Changing a minibinder against the minor capsid protein from unclassified Caudoviricetes

Target, the minor capsid protein: MARSEVNYIYDAAAAFRAPGLAALTADATLGTFALDKLVNVRPSSQRGKLASQEYDIVIVVESAVTPNADETYRVNAVVDGVTVGSLLLAGAGQYVLCLDAATIEKVAATHAEIALALDVSGTAPSIKLSAWIV

Starting binder: SDFSPEELEEVAKKFDSLEVREEPDKVRFRATFLGTTVRATVQKASLANKGGVIAYLAELADSRTALEAALNQ

This is the structural model for those sequences.
Amino acid sequence: MARSEVNYIYDAAAAFRAPGLAALTADATLGTFALDKLVNVRPSSQRGKLASQEYDIVIVVESAVTPNADETYRVNAVVDGVTVGSLLLAGAGQYVLCLDAATIEKVAATHAEIALALDVSGTAPSIKLSAWIV
Amino acid sequence: SDFSPEELEEVAKKFDSLEVREEPDKVRFRATFLGTTVRATVQKASLANKGGVIAYLAELADSRTALEAALNQ
């Protein structure tokens, strides 16, 4: 692992949305990920306690078009109806939304999930992206 | 450089920390606010459609208001 940058490799078991899917042209739920899969059962006796202090949601944008200069793309991370992270996407690239575990634990109910939601606006939005949690 | 140091300093006030590195075709940044860190490498052509990197970062910082509201509920 490079000291100045983490190499992110797609992991289908931790995915909100697989690469290669058709473009999205409207608001959508990209996917969900159960918080129970992030709990460290070795040394923890408390259910729901997250294993790390922070988690990275990697979002790879293959394309995001702005034919009318009014198109906007945003991804929100939501736990139990509470937005715990938000990211504005400008176009093709790699984006990392890093969530603080304390923030997630503050709002999460038992068996909560992280939902990743796409919010689009403008005249003719179209975006291809994939996303997973690390 | 597509922005001045003064423009960067002004937008940085909207974040708890902001680091920006400009490359010929890309901008790399790390922005932190309210326990959230965003890191990205973004093509300059894409940023031009958003009015440039400073305008993009200012709009990204609008996420702070929504997160403050959520955390204070």

All structures and binding outcomes here were computed, not measured.

1. The first variant changed the binder's R to G at position 28, in strand 2, and S to N at position 63, in helix 3. R28 had formed a salt bridge with target E5, and S63 a hydrogen bond to target R74. Predicted affinity hardly moved, so the starting design remained the baseline. G28 lost the bridge while N63 kept the hydrogen bond, suggesting that the bridge contributed little.

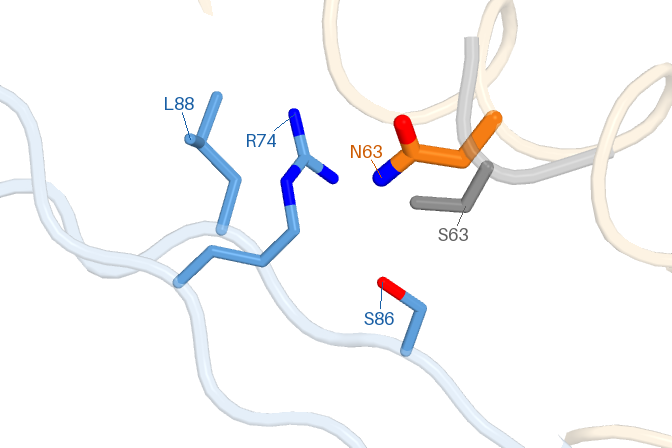
S to N at position 63 near target R74, S86 and L88, with the old side chain gray, the new one orange and target residues blue. In every panel, a dashed line is a polar contact in that particular model; a bond that most other predictions lack is treated as absent in the text.

2. Next came R to Q at position 28, the partner of target E5, and K to N at position 50, where helix 2 rested against target A90. Predicted binding was about the same, and neither change was kept. N50 still reached A90, whereas Q28 had no lasting contact. Again the salt bridge looked dispensable.

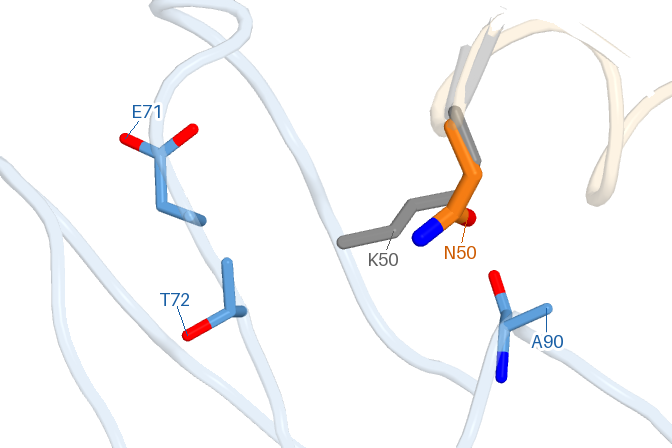
K to N at position 50, beside target E71, T72 and A90.

3. A to L at position 40, in strand 3, was paired with E to A at position 59, in helix 3. The old residues had touched target Y95 and L88, respectively. Predicted affinity decreased, and the baseline stayed. The variant could not be placed reliably on the target, so there were no contacts to show whether added bulk at 40, lost packing at 59 or their combination was responsible.

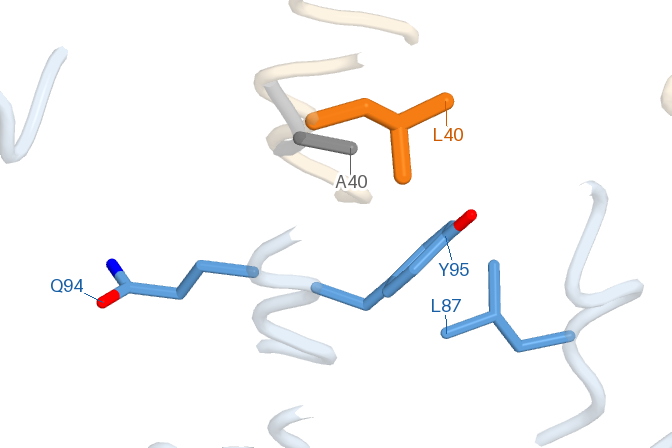
A to L at position 40, with target L87, Q94 and Y95.

4. This variant made L to A at position 47, in helix 2, and L to G at position 60, in helix 3. L47 had grazed target A90, and L60 target S86, L87 and L88. Predicted binding was much weaker, and the pair was dropped. No trustworthy bound structure emerged. The leucines may have supported the binder's own core, and glycine tends to destabilize helices, so the damage could have been to the fold.

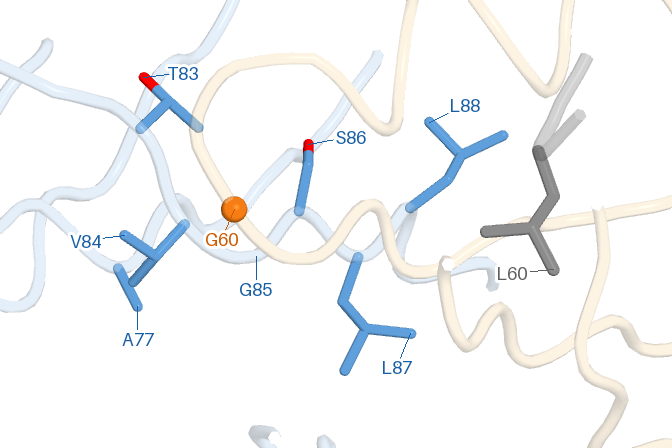
L to G at position 60, overlaid on the baseline's pose, with target A77 and T83 through L88.

5. R to Y at position 28 came with L to I at position 67, in helix 3. R28 had paired with target E5, and L67 had lain against target T83 and V84. The variant was level with the baseline by the score and was not adopted. Y28 found no stable partner, while I67 kept both contacts and added target G85. The patch apparently accepted either hydrophobic isomer.

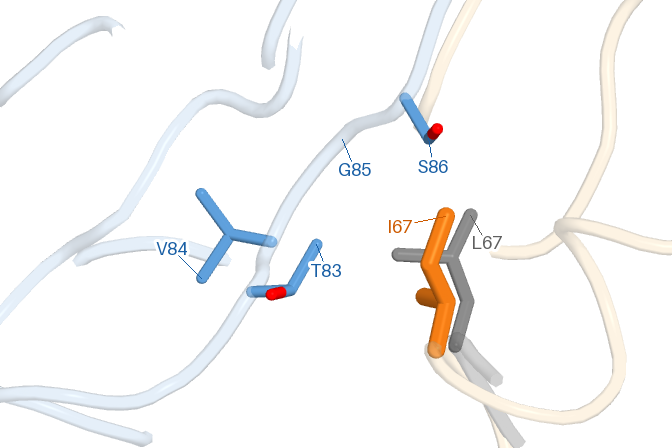
L to I at position 67, facing target T83, V84, G85 and S86.

6. Both changes lay in strand 3: T to I at position 36 and Q to P at position 43. T36 had lightly touched target V84, G85, L97 and C98, and Q43 had brushed target A92. Predicted affinity increased, making this the new baseline. I36 kept the same faint contacts, and P43 also skimmed target G93. In helix 2, binder S46 gained a hydrogen bond to the backbone of target A92, and binder N49 settled against target T66. Isoleucine may have suited its largely nonpolar neighbors, or proline may have steadied the approach to helix 2.

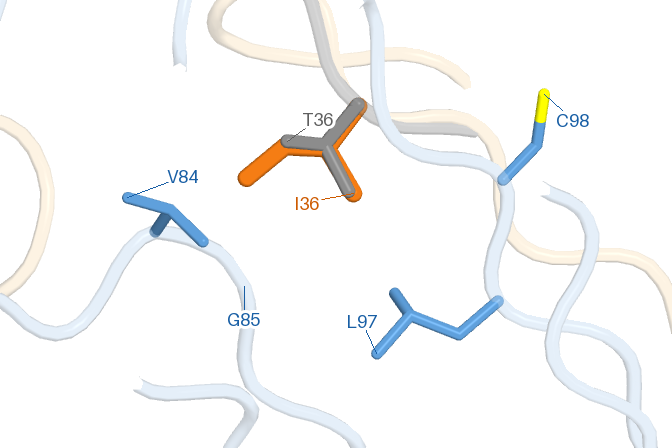
T to I at position 36, among target V84, G85, L97 and C98.

7. R to L at position 39, in strand 3, was combined with S to F at position 46. R39 had a salt bridge to target D56, plus packing and a backbone hydrogen bond with target V96. S46 had touched target G91 and bonded to A92. Predicted affinity decreased sharply, and the baseline held. The binding mode became uncertain. Both changes removed polar side-chain partners, and phenylalanine may also have crowded the target loop.

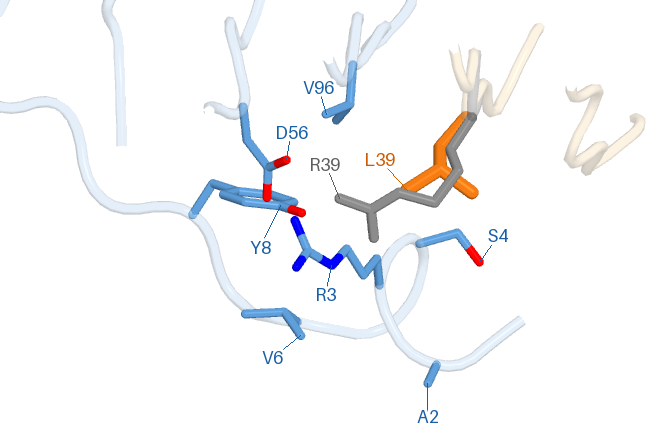
R to L at position 39, with target A2, R3, S4, V6, Y8, D56 and V96.

8. The next changes were I to V at position 36 and A to S at position 70, in helix 3. I36 had made glancing contact with target V84, G85, L97 and C98, and A70 with target V82 and T83. Predicted binding was much stronger, and both were carried forward. S70 formed a hydrogen bond to the backbone of target T83, which alanine's side chain cannot do, and V36 added a light touch on target L99. The new bond was a plausible source of the gain, though its effect was not isolated.

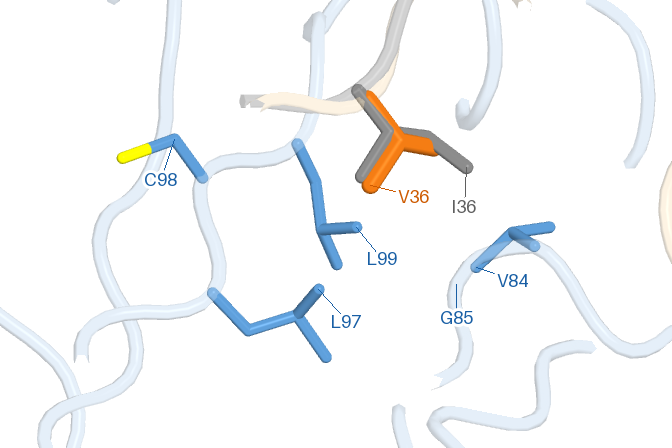
I to V at position 36, among target V84, G85, L97, C98 and L99.

9. Strand 3 received R to Y at position 39 and T to I at position 41. R39 had engaged target Y8, D56 and V96, while T41 had paired its backbone with target Q94. Superior by the score, this variant became the baseline. Both positions kept their backbone bonds. Y39 hydrogen-bonded to target R3 and lay against R3, S4, V96 and C98, and I41 also met S4. Binder E19 reached target M1 and binder R28 bonded to the backbone of target S4, although binder N49 lost its bond to target T66. Broader coverage of the target's N-terminus probably outweighed the lost polar contacts.

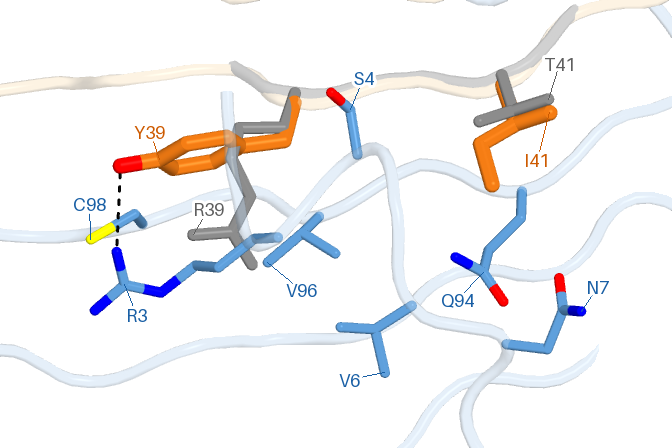
R to Y at position 39 and T to I at position 41, with target R3, S4, V6, N7, Q94, V96 and C98.

10. R to S at position 28 accompanied Y to W at position 39. R28 had bonded to target S4, and Y39 had contacted target R3, S4, V96 and C98. Predicted binding weakened, so neither was retained. S28 only grazed target M1. W39 kept its backbone bond and its packing with R3 and V96, but lost the R3 hydrogen bond and the S4 and C98 contacts. A salt bridge from binder R21 to target E5 also disappeared, consistent with a looser fit around the target's N-terminus.

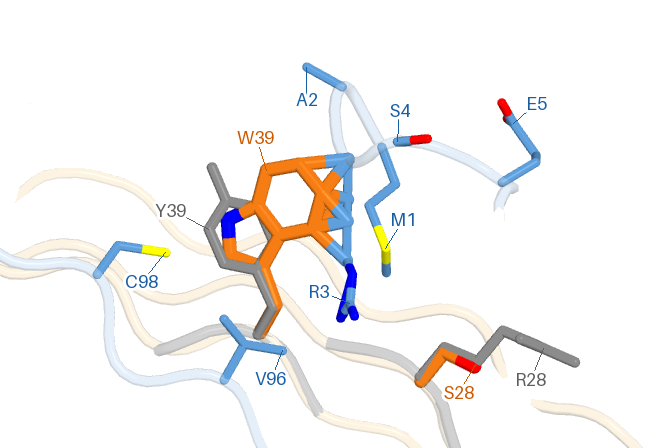
Y to W at position 39 and R to S at position 28, with target M1 through E5, V96 and C98.

11. This variant carried K to R at position 50 and L to V at position 67. K50 had touched target A90, and L67 had covered target T83, V84 and G85. It was far inferior by the score, leaving the baseline in place. R50 kept A90 and added a hydrogen bond to the backbone of target E71, while V67 no longer reached T83. Valine, shorter and less comfortable in a helix, was the likelier cause, though the small contact loss hardly explained so large a drop.

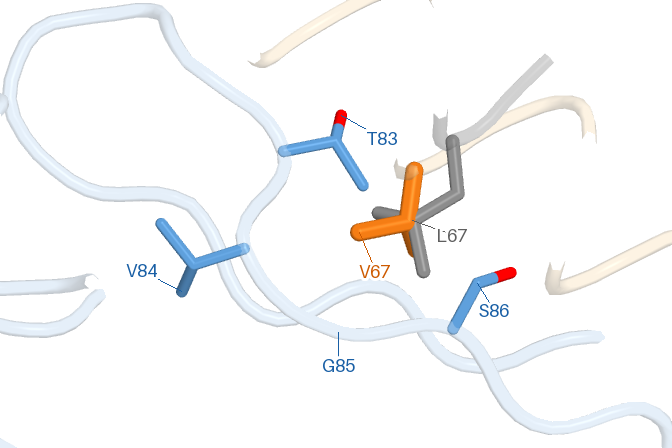
L to V at position 67, facing target T83, V84, G85 and S86.

12. A to D at position 40 was tried with I to T at position 41. A40 had rested on target Y95, and I41 had touched target S4 while pairing with Q94. Predicted affinity decreased greatly, and the variant was discarded. No dependable complex was obtained. Because earlier baselines had tolerated threonine at 41, suspicion fell mainly on aspartate, whose charge would be costly to bury beside an aromatic ring.

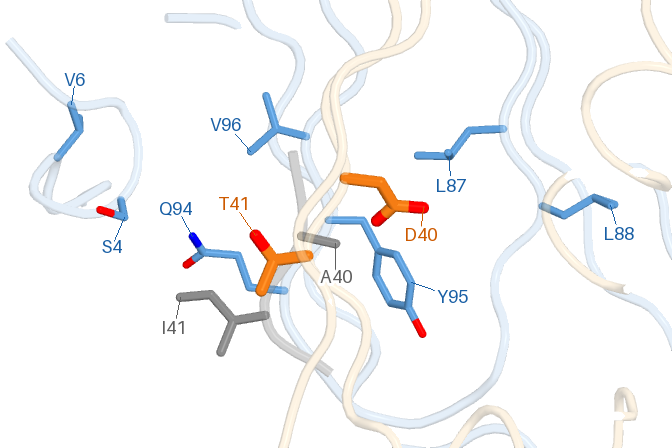
I to T at position 41 and A to D at position 40, with target S4, V6, L87, L88, Q94, Y95 and V96.

13. Three changes came together: V to I at position 42 in strand 3, K to R at position 50, and A to I at position 66 in helix 3. V42 had contacted target Y95, K50 had contacted target A90, and A66 had no consistent partner. Predicted binding strengthened, and all three entered the baseline. I42 spanned Y95 and A90, R50 again bonded to the backbone of target E71, and I66 leaned on target R74. Helix 3 also gained packing with target T83, S86 and T103. The added contact may have offset several losses, including a backbone bond between binder G35 and target D100, but no single change could be credited.

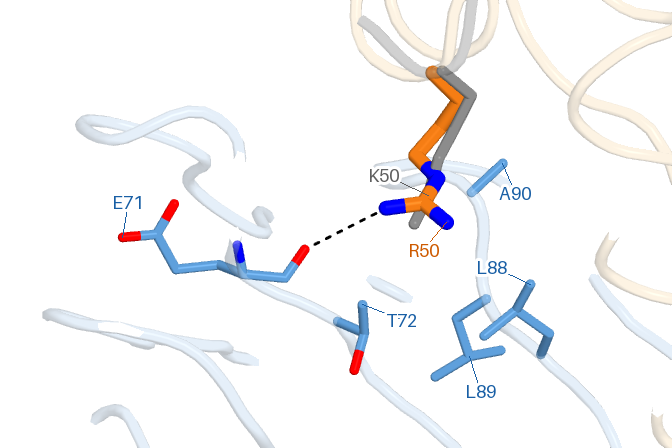
K to R at position 50, with target E71, T72, L88, L89 and A90.

14. F to N at position 33, in strand 2, was joined by A to Q at position 40. F33 had brushed target S86, and A40 had sat against target Y95. Predicted binding was far weaker, and the baseline stood. Q40 still touched Y95, while N33 made no persistent contact. The interface gave no clear explanation, but a buried amide at 40 or the loss of an aromatic support within the binder could have contributed.

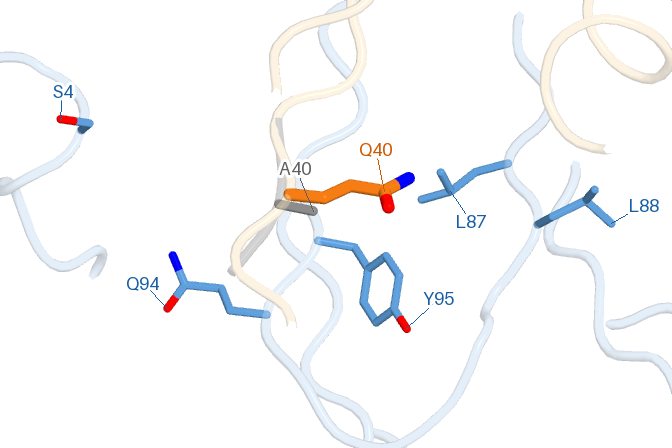
A to Q at position 40, with target S4, L87, L88, Q94 and Y95.

15. Here the changes were R to K at position 28 and A to L at position 40, whose partners had been target S4 and Y95, respectively. Predicted affinity was essentially unchanged, and so the baseline remained. K28 formed a salt bridge with target E5, and L40 contacted target L87 and Y95. However, binder E23 came near the like-charged E5, and binder Y39 lost its hydrogen bond to target R3. Gains and losses may have cancelled, and leucine evidently could fit at 40 in this setting.

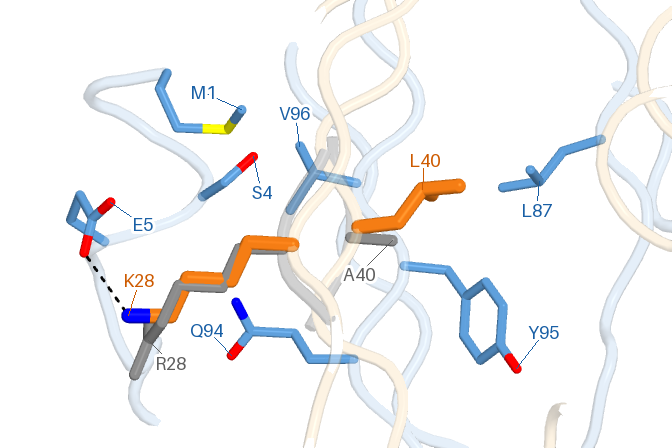
A to L at position 40 and R to K at position 28, with target M1, S4, E5, L87, Q94, Y95 and V96.

16. Y to R at position 39 was paired with L to Q at position 60. Y39 had contacted target M1, R3, S4 and V96, and L60 had lain on target L87 and L88. The result was comparable by the score and did not replace the baseline. R39 kept V96 and hydrogen-bonded to target Y8, while Q60 touched L88 and bonded to its backbone. These polar contacts may have compensated for those lost at the target's N-terminus.

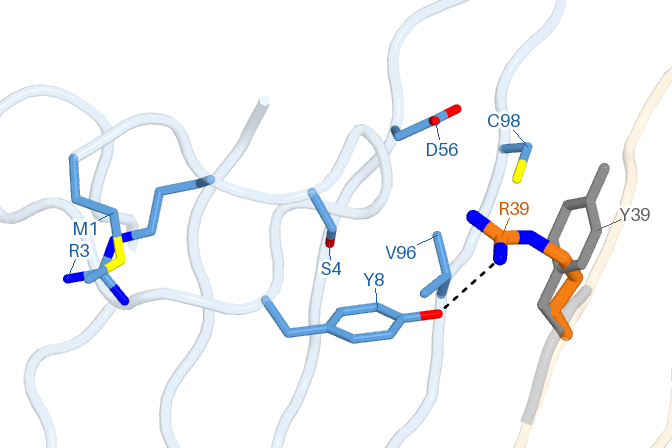
Y to R at position 39, with target M1, R3, S4, Y8, D56, V96 and C98.

The best design was variant 13, with much stronger predicted binding than the start. Its new residues were V36, Y39, I41, I42, P43, R50, I66 and S70.

Final binder: SDFSPEELEEVAKKFDSLEVREEPDKVRFRATFLGVTVYAIIPKASLANRGGVIAYLAELADSRTILEASLNQ

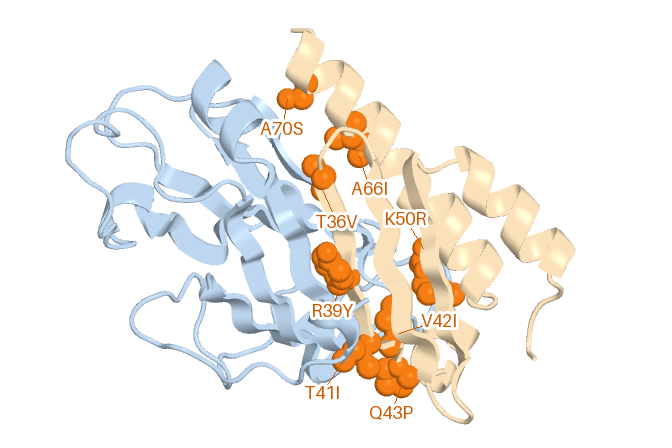
The whole final complex, with the target pale blue, the binder pale orange and side chains that differ from the start as orange spheres.

The predictions favored a binder strand whose backbone at 37, 39 and 41 paired with target C98, V96 and Q94. Nonpolar side chains at binder 38, 40 and 42 covered target L87, Y95 and A90. Tyrosine at 39 with isoleucine at 41 extended the interface to the target's N-terminus, though arginine at 39 remained workable. Valine at 36 and proline at 43 each belonged to a favorable pair of changes.

In the binder's helices, the predictions favored serines at 46 and 70, arginine at 50 and tyrosine at 56 for hydrogen bonds to the target backbone, and a small polar residue at 63 for target R74. Sizeable side chains at 60, 66, 67 and 71 supplied packing. Position 28 in strand 2 was largely tolerant.

The changes to avoid, all inferred from paired substitutions, were charged or polar residues at 40, glycine at 60, valine at 67, and leucine at 39 together with phenylalanine at 46. Tryptophan at 39 and removal of the binder's hydrophobic F33 or L47 also appeared only in variants with weaker predicted binding.